Mutating a minibinder against carboxymuconolactone decarboxylase

The target is carboxymuconolactone decarboxylase, or possibly one domain of it.

Target sequence: MLNNIDAREKGMALLKALHGDGAAQALVKDMEGLCPEFVDMSIEWALGGITVRPGLDLVTRELVVVASCVTLGHPVTQLRAHTHAAFAAGATRQQIIETILQLTFYAGGAAVRNGLVAIRDILGSPSPVVHSAVEHEGSGATNDEDRRKD

Starting binder sequence: SEAEAEEEVMRQLLDTHKNQVRDMVNEIGVEFDIEELMGADDAEELEDLLDQFYDIAEEHFEEEGDDEGFEEFDEDHERLAAVIRRIIARANR

The predicted pose of the binder on its target:
């Protein structure tokens, strides 16, 4: 139980920066009638007590959360929220993909597949892989199709 | 205080974005002044450096004939630039 004004102030600042100005209100609404104290725990402990710590940068911390959500498999809403937060912290699309791929031999291919599909729209379109031309466009000799892996 | 907490968080965001740009420079393998990048004092300076980096990277991918690499870079650059602009807007409130 953290009753630390500094931790709450830092936690609120992080919540806004990573999840948007309305995130605190959304969390309050979700916990209404259930466990309002979880809002305080999230802001003060998770964000203001842990995420703010200097030992890992914010990108790394959000990628760890993304990996945790994929491993658990159930928290799709949280996976999507923390994918957005990873981008807000400065993550690249490829870093998020690589983080999830890293889990293949630790959480299983089903979790990886489901995780990537769950955030497909957030990751956005990759470079167009398929081109309208029949001929190859890459490798100087026309074999560009061999470099496309989708 | 709230002001101190907000300033600390904004500094953390600036630092993570500087690190991400540095890692992109190194991954692509172009020449860029890393000391100047890591020395950026605010998000506006980082935005200017990110714009300079874009021009260098675009030329690099064009010379390599690597259209797929450029499209991937361009998308990542757009996302970073958008976040940096939001940091600038927040700092000016």
């Amino acid at each position: 139980m953290l009753n630390n004004i500094d931790a709450r102030e830092k936690g609120m600042a992080l919540l806004k920066a990573l999840h948007g100005d309305g995130a605190a209100q959304a969390l309050v609404k979700d916990m209404e009638g259930l466990c309002p104290e979880f809002v305080d725990m999230s802001i003060e402990w998770a964000l203001g007590g842990i995420t703010v710590r200097p030992g890992l940068d914010l990108v790394t911390r959000e990628l760890v959360v993304v990996a945790s959500c994929v491993t658990l498999g159930h928290p799709v809403t949280q996976l999507r929220a923390h994918t957005h937060a990873a981008f807000a912290a400065g993550a690249t699309r490829q870093q998020i993909i690589e983080t999830i791929l890293q889990l293949t031999f630790y959480a299983g291919g089903a979790a990886v597949r489901n995780g990537l599909v769950a955030i497909r729209d957030i990751l956005g379109s990759p470079s167009p892989v398929v081109h309208s031309a029949v001929e190859h466009e890459g490798s100087g000799a026309t074999n560009d199709e061999d470099r496309r892996k989708d | 205080s709230e002001a101190e907490a907000e300033e600390e968080v904004m500094r953390q965001l600036l630092d993570t974005h500087k690190n991400q740009v540095r890692d992109m420079v190194n991954e692509i393998g172009v020449e860029f002044d890393i000391e100047e990048l890591m020395g950026a004092d605010d998000a506006e300076e980082l935005e200017d450096l990110l714009d300079q980096f874009y021009d260098i990277a675009e030329e690099h991918f064009e010379e390599e004939g690597d259209d797929e690499g450029f499209e991937e870079f361009d998308e990542d650059h757009e996302r970073l630039a958008a976040v940096i602009r939001r940091i600038i807007a927040r700092a000016n409130r």

Every structure and outcome here is computed, and none rests on a binding measurement.

What does Glu68Asp do to the starting binder, our first incumbent? It is predicted to weaken binding. Glu68, in helix 4, has no lasting contact with the target, yet with aspartate there the binder cannot be placed reliably. The contacts do not explain this, and the starting design stays.

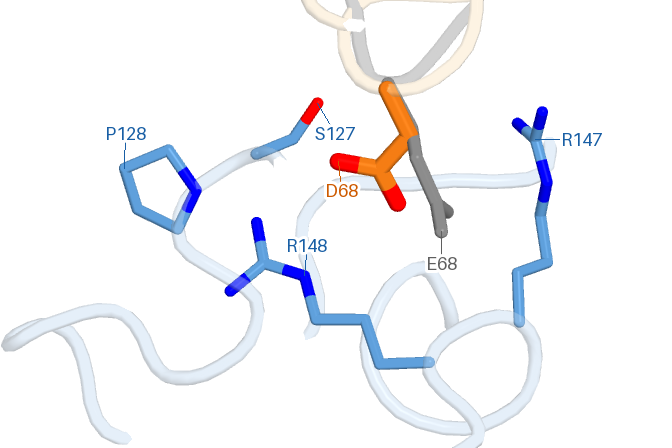
Glu68Asp overlaid on the incumbent's pose near target Ser127, Pro128, Arg147 and Arg148, with the old side chain gray, the new one orange and target residues blue. In every panel, a dashed line is a polar contact in that particular model; only those that persist from model to model count as bonds in the text.

How does the binder fare with Glu2Ile/Thr16Trp/Glu68Leu/Glu71Ile? Predicted binding weakens greatly, and the binding position becomes uncertain. In the incumbent, Thr16 of helix 1 sits against target Asp57 and Leu58 and hydrogen-bonds to the backbone of target Ala89. Tryptophan may be too bulky for that space. However, three negative charges also disappear, at positions with little or no side-chain contact, so no single mutation can be blamed.

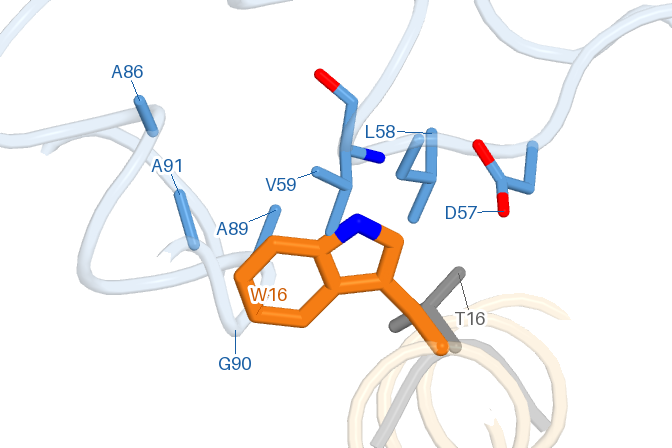
Thr16Trp overlaid on the incumbent's pose, with target Asp57, Leu58, Val59 and Ala89.

What follows from Asp66Glu/Glu71Trp/Glu72Lys/Asp76Asn? This variant is predicted to weaken binding and has no dependable placement. Binder Asp66 lies in a loop with no stable contact, while Glu71 and Glu72 only graze the target. Asp76, in helix 4, rests on target Thr92 and hydrogen-bonds to the backbone of target Arg93. Neutralizing it may weaken that bond, though the added bulk and the charge reversal could matter too.

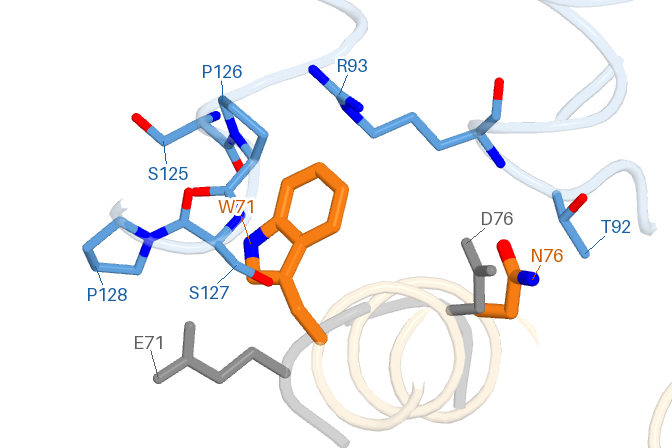
Glu71Trp and Asp76Asn overlaid on the incumbent's pose, with target Thr92, Arg93, Ser127 and Pro128.

What about Asp76Glu alone? The prediction is much weaker binding, with no well-defined complex. Glutamate keeps the charge but carries it one carbon farther out, which could spoil the fit against target Thr92 and the Arg93 backbone. Taken with the asparagine variant, this suggests that the site needs both the short reach and the charge of aspartate.

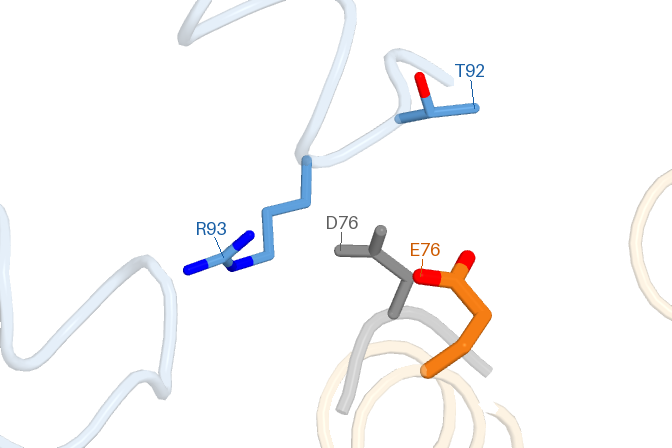
Asp76Glu beside target Thr92 and Arg93.

Where does Ser1Asn/Glu68Ala/Glu71Asp/Glu72Asp lead? It is predicted to weaken binding sharply, leaving the binder's placement unresolved. In the incumbent, Ser1 brushes target Glu9, Glu71 brushes target Ser127 and Pro128, Glu72 brushes target Gln94, and Glu68 holds no contact. Such light contacts cannot account for the loss. Replacing three glutamates might unsettle helix 4, but that is conjecture.

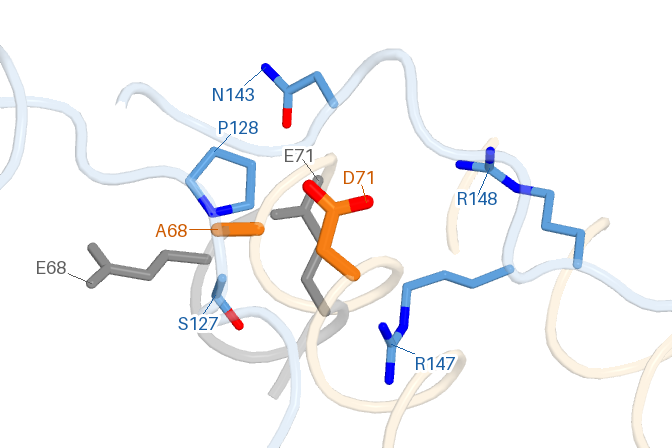
Glu71Asp and Glu68Ala, with target Ser127, Pro128, Arg147 and Arg148.

What is the effect of Gln12Met? It is predicted to strengthen binding greatly. Gln12, in helix 1, makes a hydrogen bond to the backbone of target Val52. Methionine gives up that bond and lies against both Val52 and Leu58 of the target. A flexible nonpolar chain probably gains more by covering these hydrophobic residues than the amide gains from a bond that water can also supply. This variant becomes the incumbent.

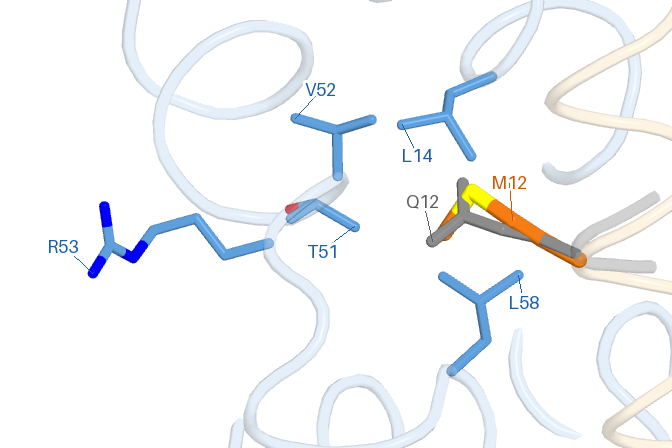
Gln12Met among target Leu14, Thr51, Val52 and Leu58.

How does His17Leu/Glu31Asp/Ala40Val/Asp67Pro compare with that incumbent? Predicted binding strengthens, and all four mutations are kept. Binder His17 rests on target Ala89 and Gly90, which leucine only skims, and the other three positions have no lasting target contact before or after.

The gains appear nearby in helix 1. Binder Thr16 moves its hydrogen bond from the backbone of target Ala89 to that of Leu58 and adds contact with target Val59, while binder Asn19 gains a hydrogen bond to target Asp57. The helix may be seated a little differently, but the responsible mutation is not isolated.

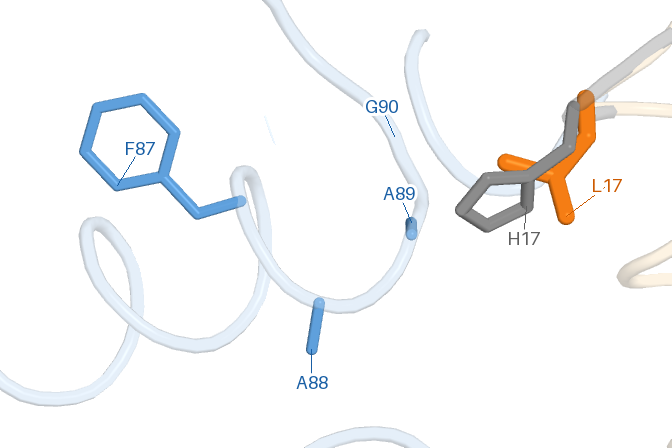
His17Leu beside target Phe87, Ala88, Ala89 and Gly90.

What does Val83Ile change? Predicted binding stays about the same. Both side chains sit against target Ala88 from helix 4, so the extra carbon seems to be accommodated without finding a new partner. Binder Glu68 picks up a contact with target Arg147, to no evident benefit, and the incumbent keeps valine.

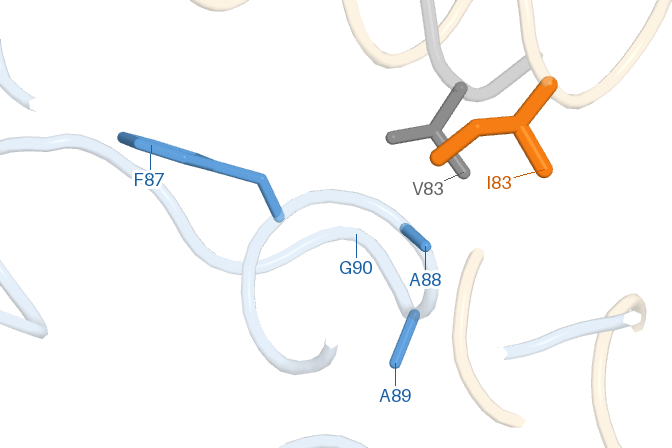
Val83Ile near target Phe87, Ala88, Ala89 and Gly90.

What comes of Leu13Ala/Leu80Asn/Arg86Lys? The variant is predicted to weaken binding severely and cannot be positioned with confidence. In the incumbent, Leu13 touches target Leu58 and Ala89, Leu80 covers target Gly90, and Arg86 hydrogen-bonds to the backbone of target Ala17. Shrinking one leucine and making the other polar probably strips hydrophobic packing from both contacting helices, and may loosen the binder's own fold. The share of each mutation is unknown.

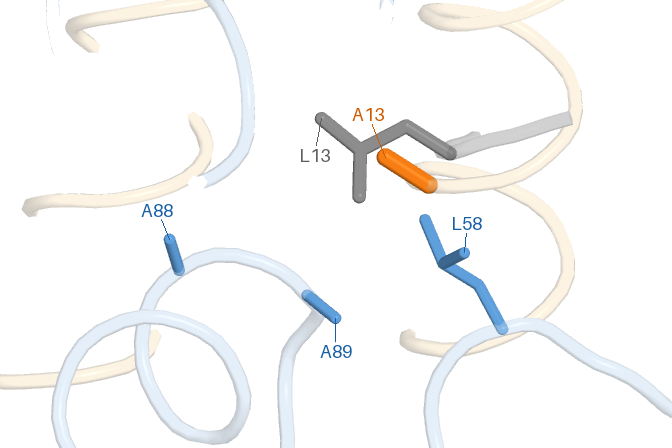
Leu13Ala with target Leu58, Ala88 and Ala89.

What happens with Glu71Ala? It leaves predicted binding essentially unchanged. In the incumbent, Glu71 lies against target Pro128, whereas alanine touches target Pro126. One peripheral contact replaces another, suggesting that the charge here contributes little. The mutation is not adopted.

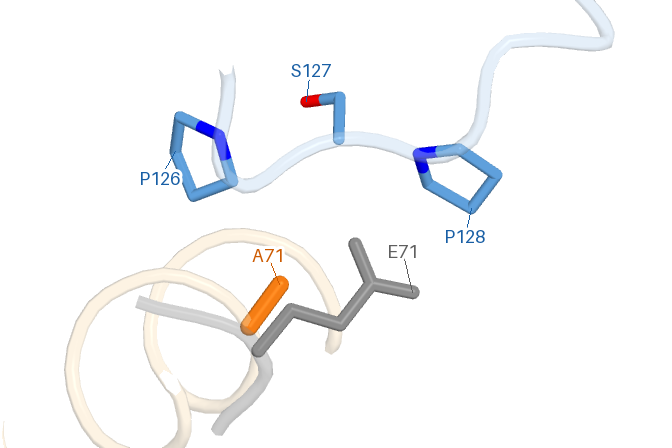
Glu71Ala beside target Pro126, Ser127 and Pro128.

And Glu2Ala, at the start of helix 1? No real change in binding is predicted, and the incumbent stands. Glutamate and alanine alike make only glancing contact with target Glu9. Removing a negative charge near another might be expected to help, but a side chain at the edge of an interface can often turn toward water.

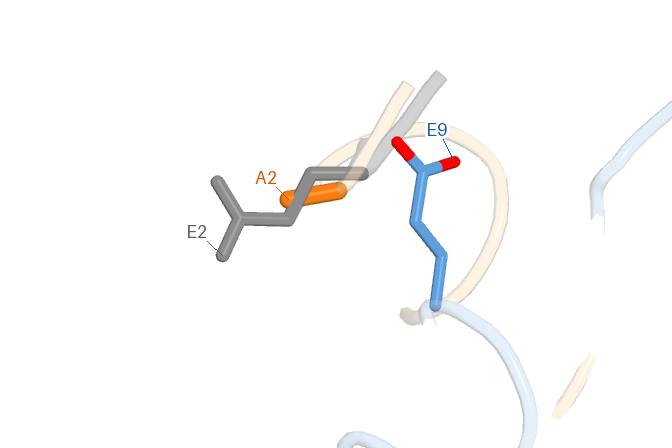
Glu2Ala near target Glu9.

How does Glu8Ala/Leu13Glu/Arg86Ser turn out? It is predicted to weaken binding. Alanine at binder position 8 loses the salt bridge to target Lys10 and most of the contact with it. Glutamate at 13 leaves target Leu58 and Ala89 and touches target Ala17 instead, as might be expected of a charge avoiding a nonpolar patch. Serine at 86 loses the hydrogen bond to the Ala17 backbone. Binder Arg90 also trades its salt bridge with target Asp21 for contact with Ala17. Any of these losses could contribute.

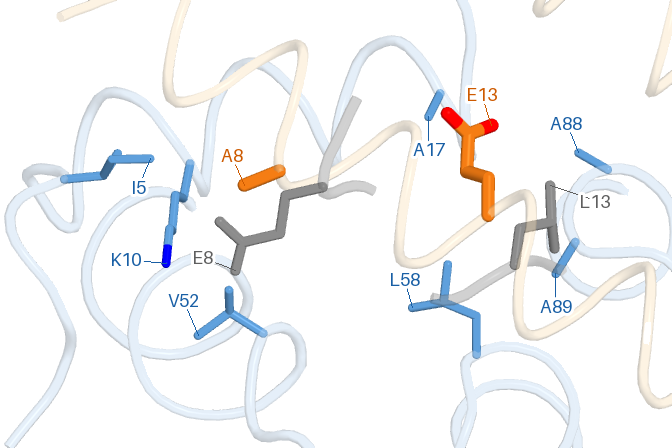
Leu13Glu and Glu8Ala, with target Lys10, Ala17, Leu58 and Ala89.

What is the result of Leu17Arg/Val83Met/Arg86Val/Arg90Gln? Binding is predicted to weaken a great deal, and no reliable arrangement of the complex emerges. Binder positions 17 and 83 lie near target Ala88, Ala89 and Gly90, a surface that may offer little to a charged side chain and little room for a long one. Valine cannot make the side-chain hydrogen bond of Arg86, nor can glutamine keep the salt bridge from Arg90 to target Asp21. These effects cannot be separated.

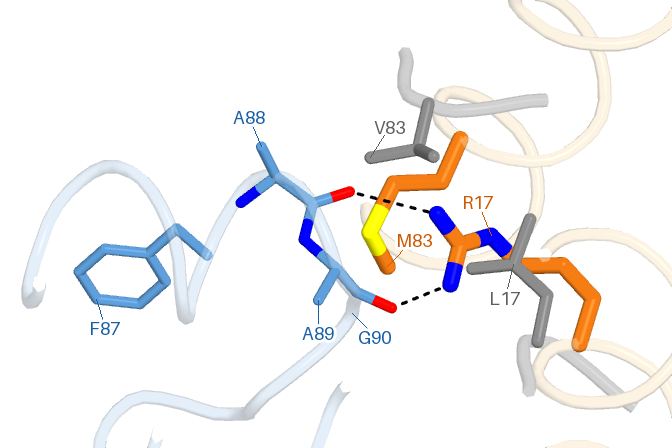
Val83Met and Leu17Arg beside target Phe87, Ala88, Ala89 and Gly90.

What does Asp23Tyr/Glu68Asp/Val83Ile do? It is predicted to strengthen binding and becomes the incumbent. Binder Asp23 has no stable partner, but tyrosine extends from helix 1 to lie on target Thr92 and Gln95. Asp68 forms a salt bridge with target Lys149 where glutamate had no lasting contact, and binder Glu72 gains one with target Arg93. Ile83 keeps the contact with target Ala88.

Val83Ile alone makes no clear difference, and Glu68Asp alone weakens predicted binding in the starting design. The broad tyrosine ring is therefore a plausible source of the gain, but it is never tested alone, and Asp68 may behave differently in this background.

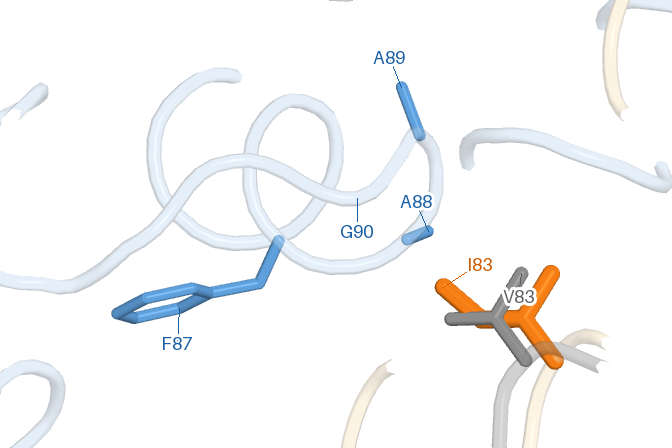
Val83Ile with target Phe87, Ala88, Ala89 and Gly90.

How does Glu75Gly/Arg79Phe/Arg90His fare? Weaker binding is predicted, so the incumbent remains. Binder Glu75 grazes target Asp150, Arg79 rests on target Phe87, and Arg90 pairs with target Asp21, but none of the replacements holds a contact. Also lost are the packing of binder Thr16 on target Leu58, that of Tyr23 on Thr92, and the salt bridge from Glu72 to Arg93. Histidine is shorter than arginine and mostly uncharged, and glycine may loosen helix 4, so several causes are possible.

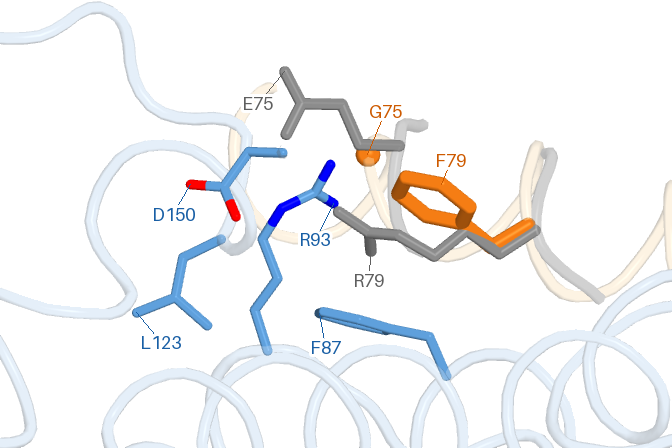
Arg79Phe and Glu75Gly, with target Phe87, Arg93, Leu123 and Asp150.

The best design overall carries Gln12Met/His17Leu/Asp23Tyr/Glu31Asp/Ala40Val/Asp67Pro/Glu68Asp/Val83Ile. It has a confidently modelled interface and is predicted to bind much more strongly than the starting design.

Final binder sequence: SEAEAEEEVMRMLLDTLKNQVRYMVNEIGVDFDIEELMGVDDAEELEDLLDQFYDIAEEHFEEEGDPDGFEEFDEDHERLAAIIRRIIARANR

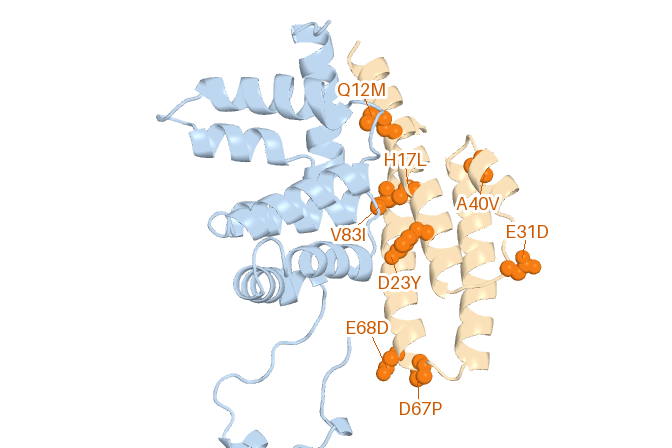
The whole final complex, with the target pale blue, the binder pale orange and the side chains that differ from the start as orange spheres.

The predictions favor a binder that presents nonpolar side chains from helices 1 and 4. The clearest gain is methionine at position 12, against target Val52 and Leu58. Binder Leu13 continues that patch onto target Ala89, Leu80 covers target Gly90, and valine or isoleucine at 83 suits target Ala88. Tyrosine at 23, over target Thr92 and Gln95, is favored as part of a combination.

Around these, the models favor polar groups of the right reach: binder Thr16 at the target Leu58 backbone, Asn19 at Asp57, Gln20 at Gly90 and Gln95, and especially Asp76 at the Arg93 backbone. Salt bridges join binder Glu8, Asp68, Glu72 and Arg90 to target Lys10, Lys149, Arg93 and Asp21, respectively. Binder positions 2 and 71 tolerate alanine.

The firmest warning is against lengthening Asp76. On evidence from combined mutations only, the predictions also disfavor bulk at 16, a small or charged residue at 13, a polar one at 80, long side chains at 17 and 83, and loss of the arginines at 79, 86 and 90.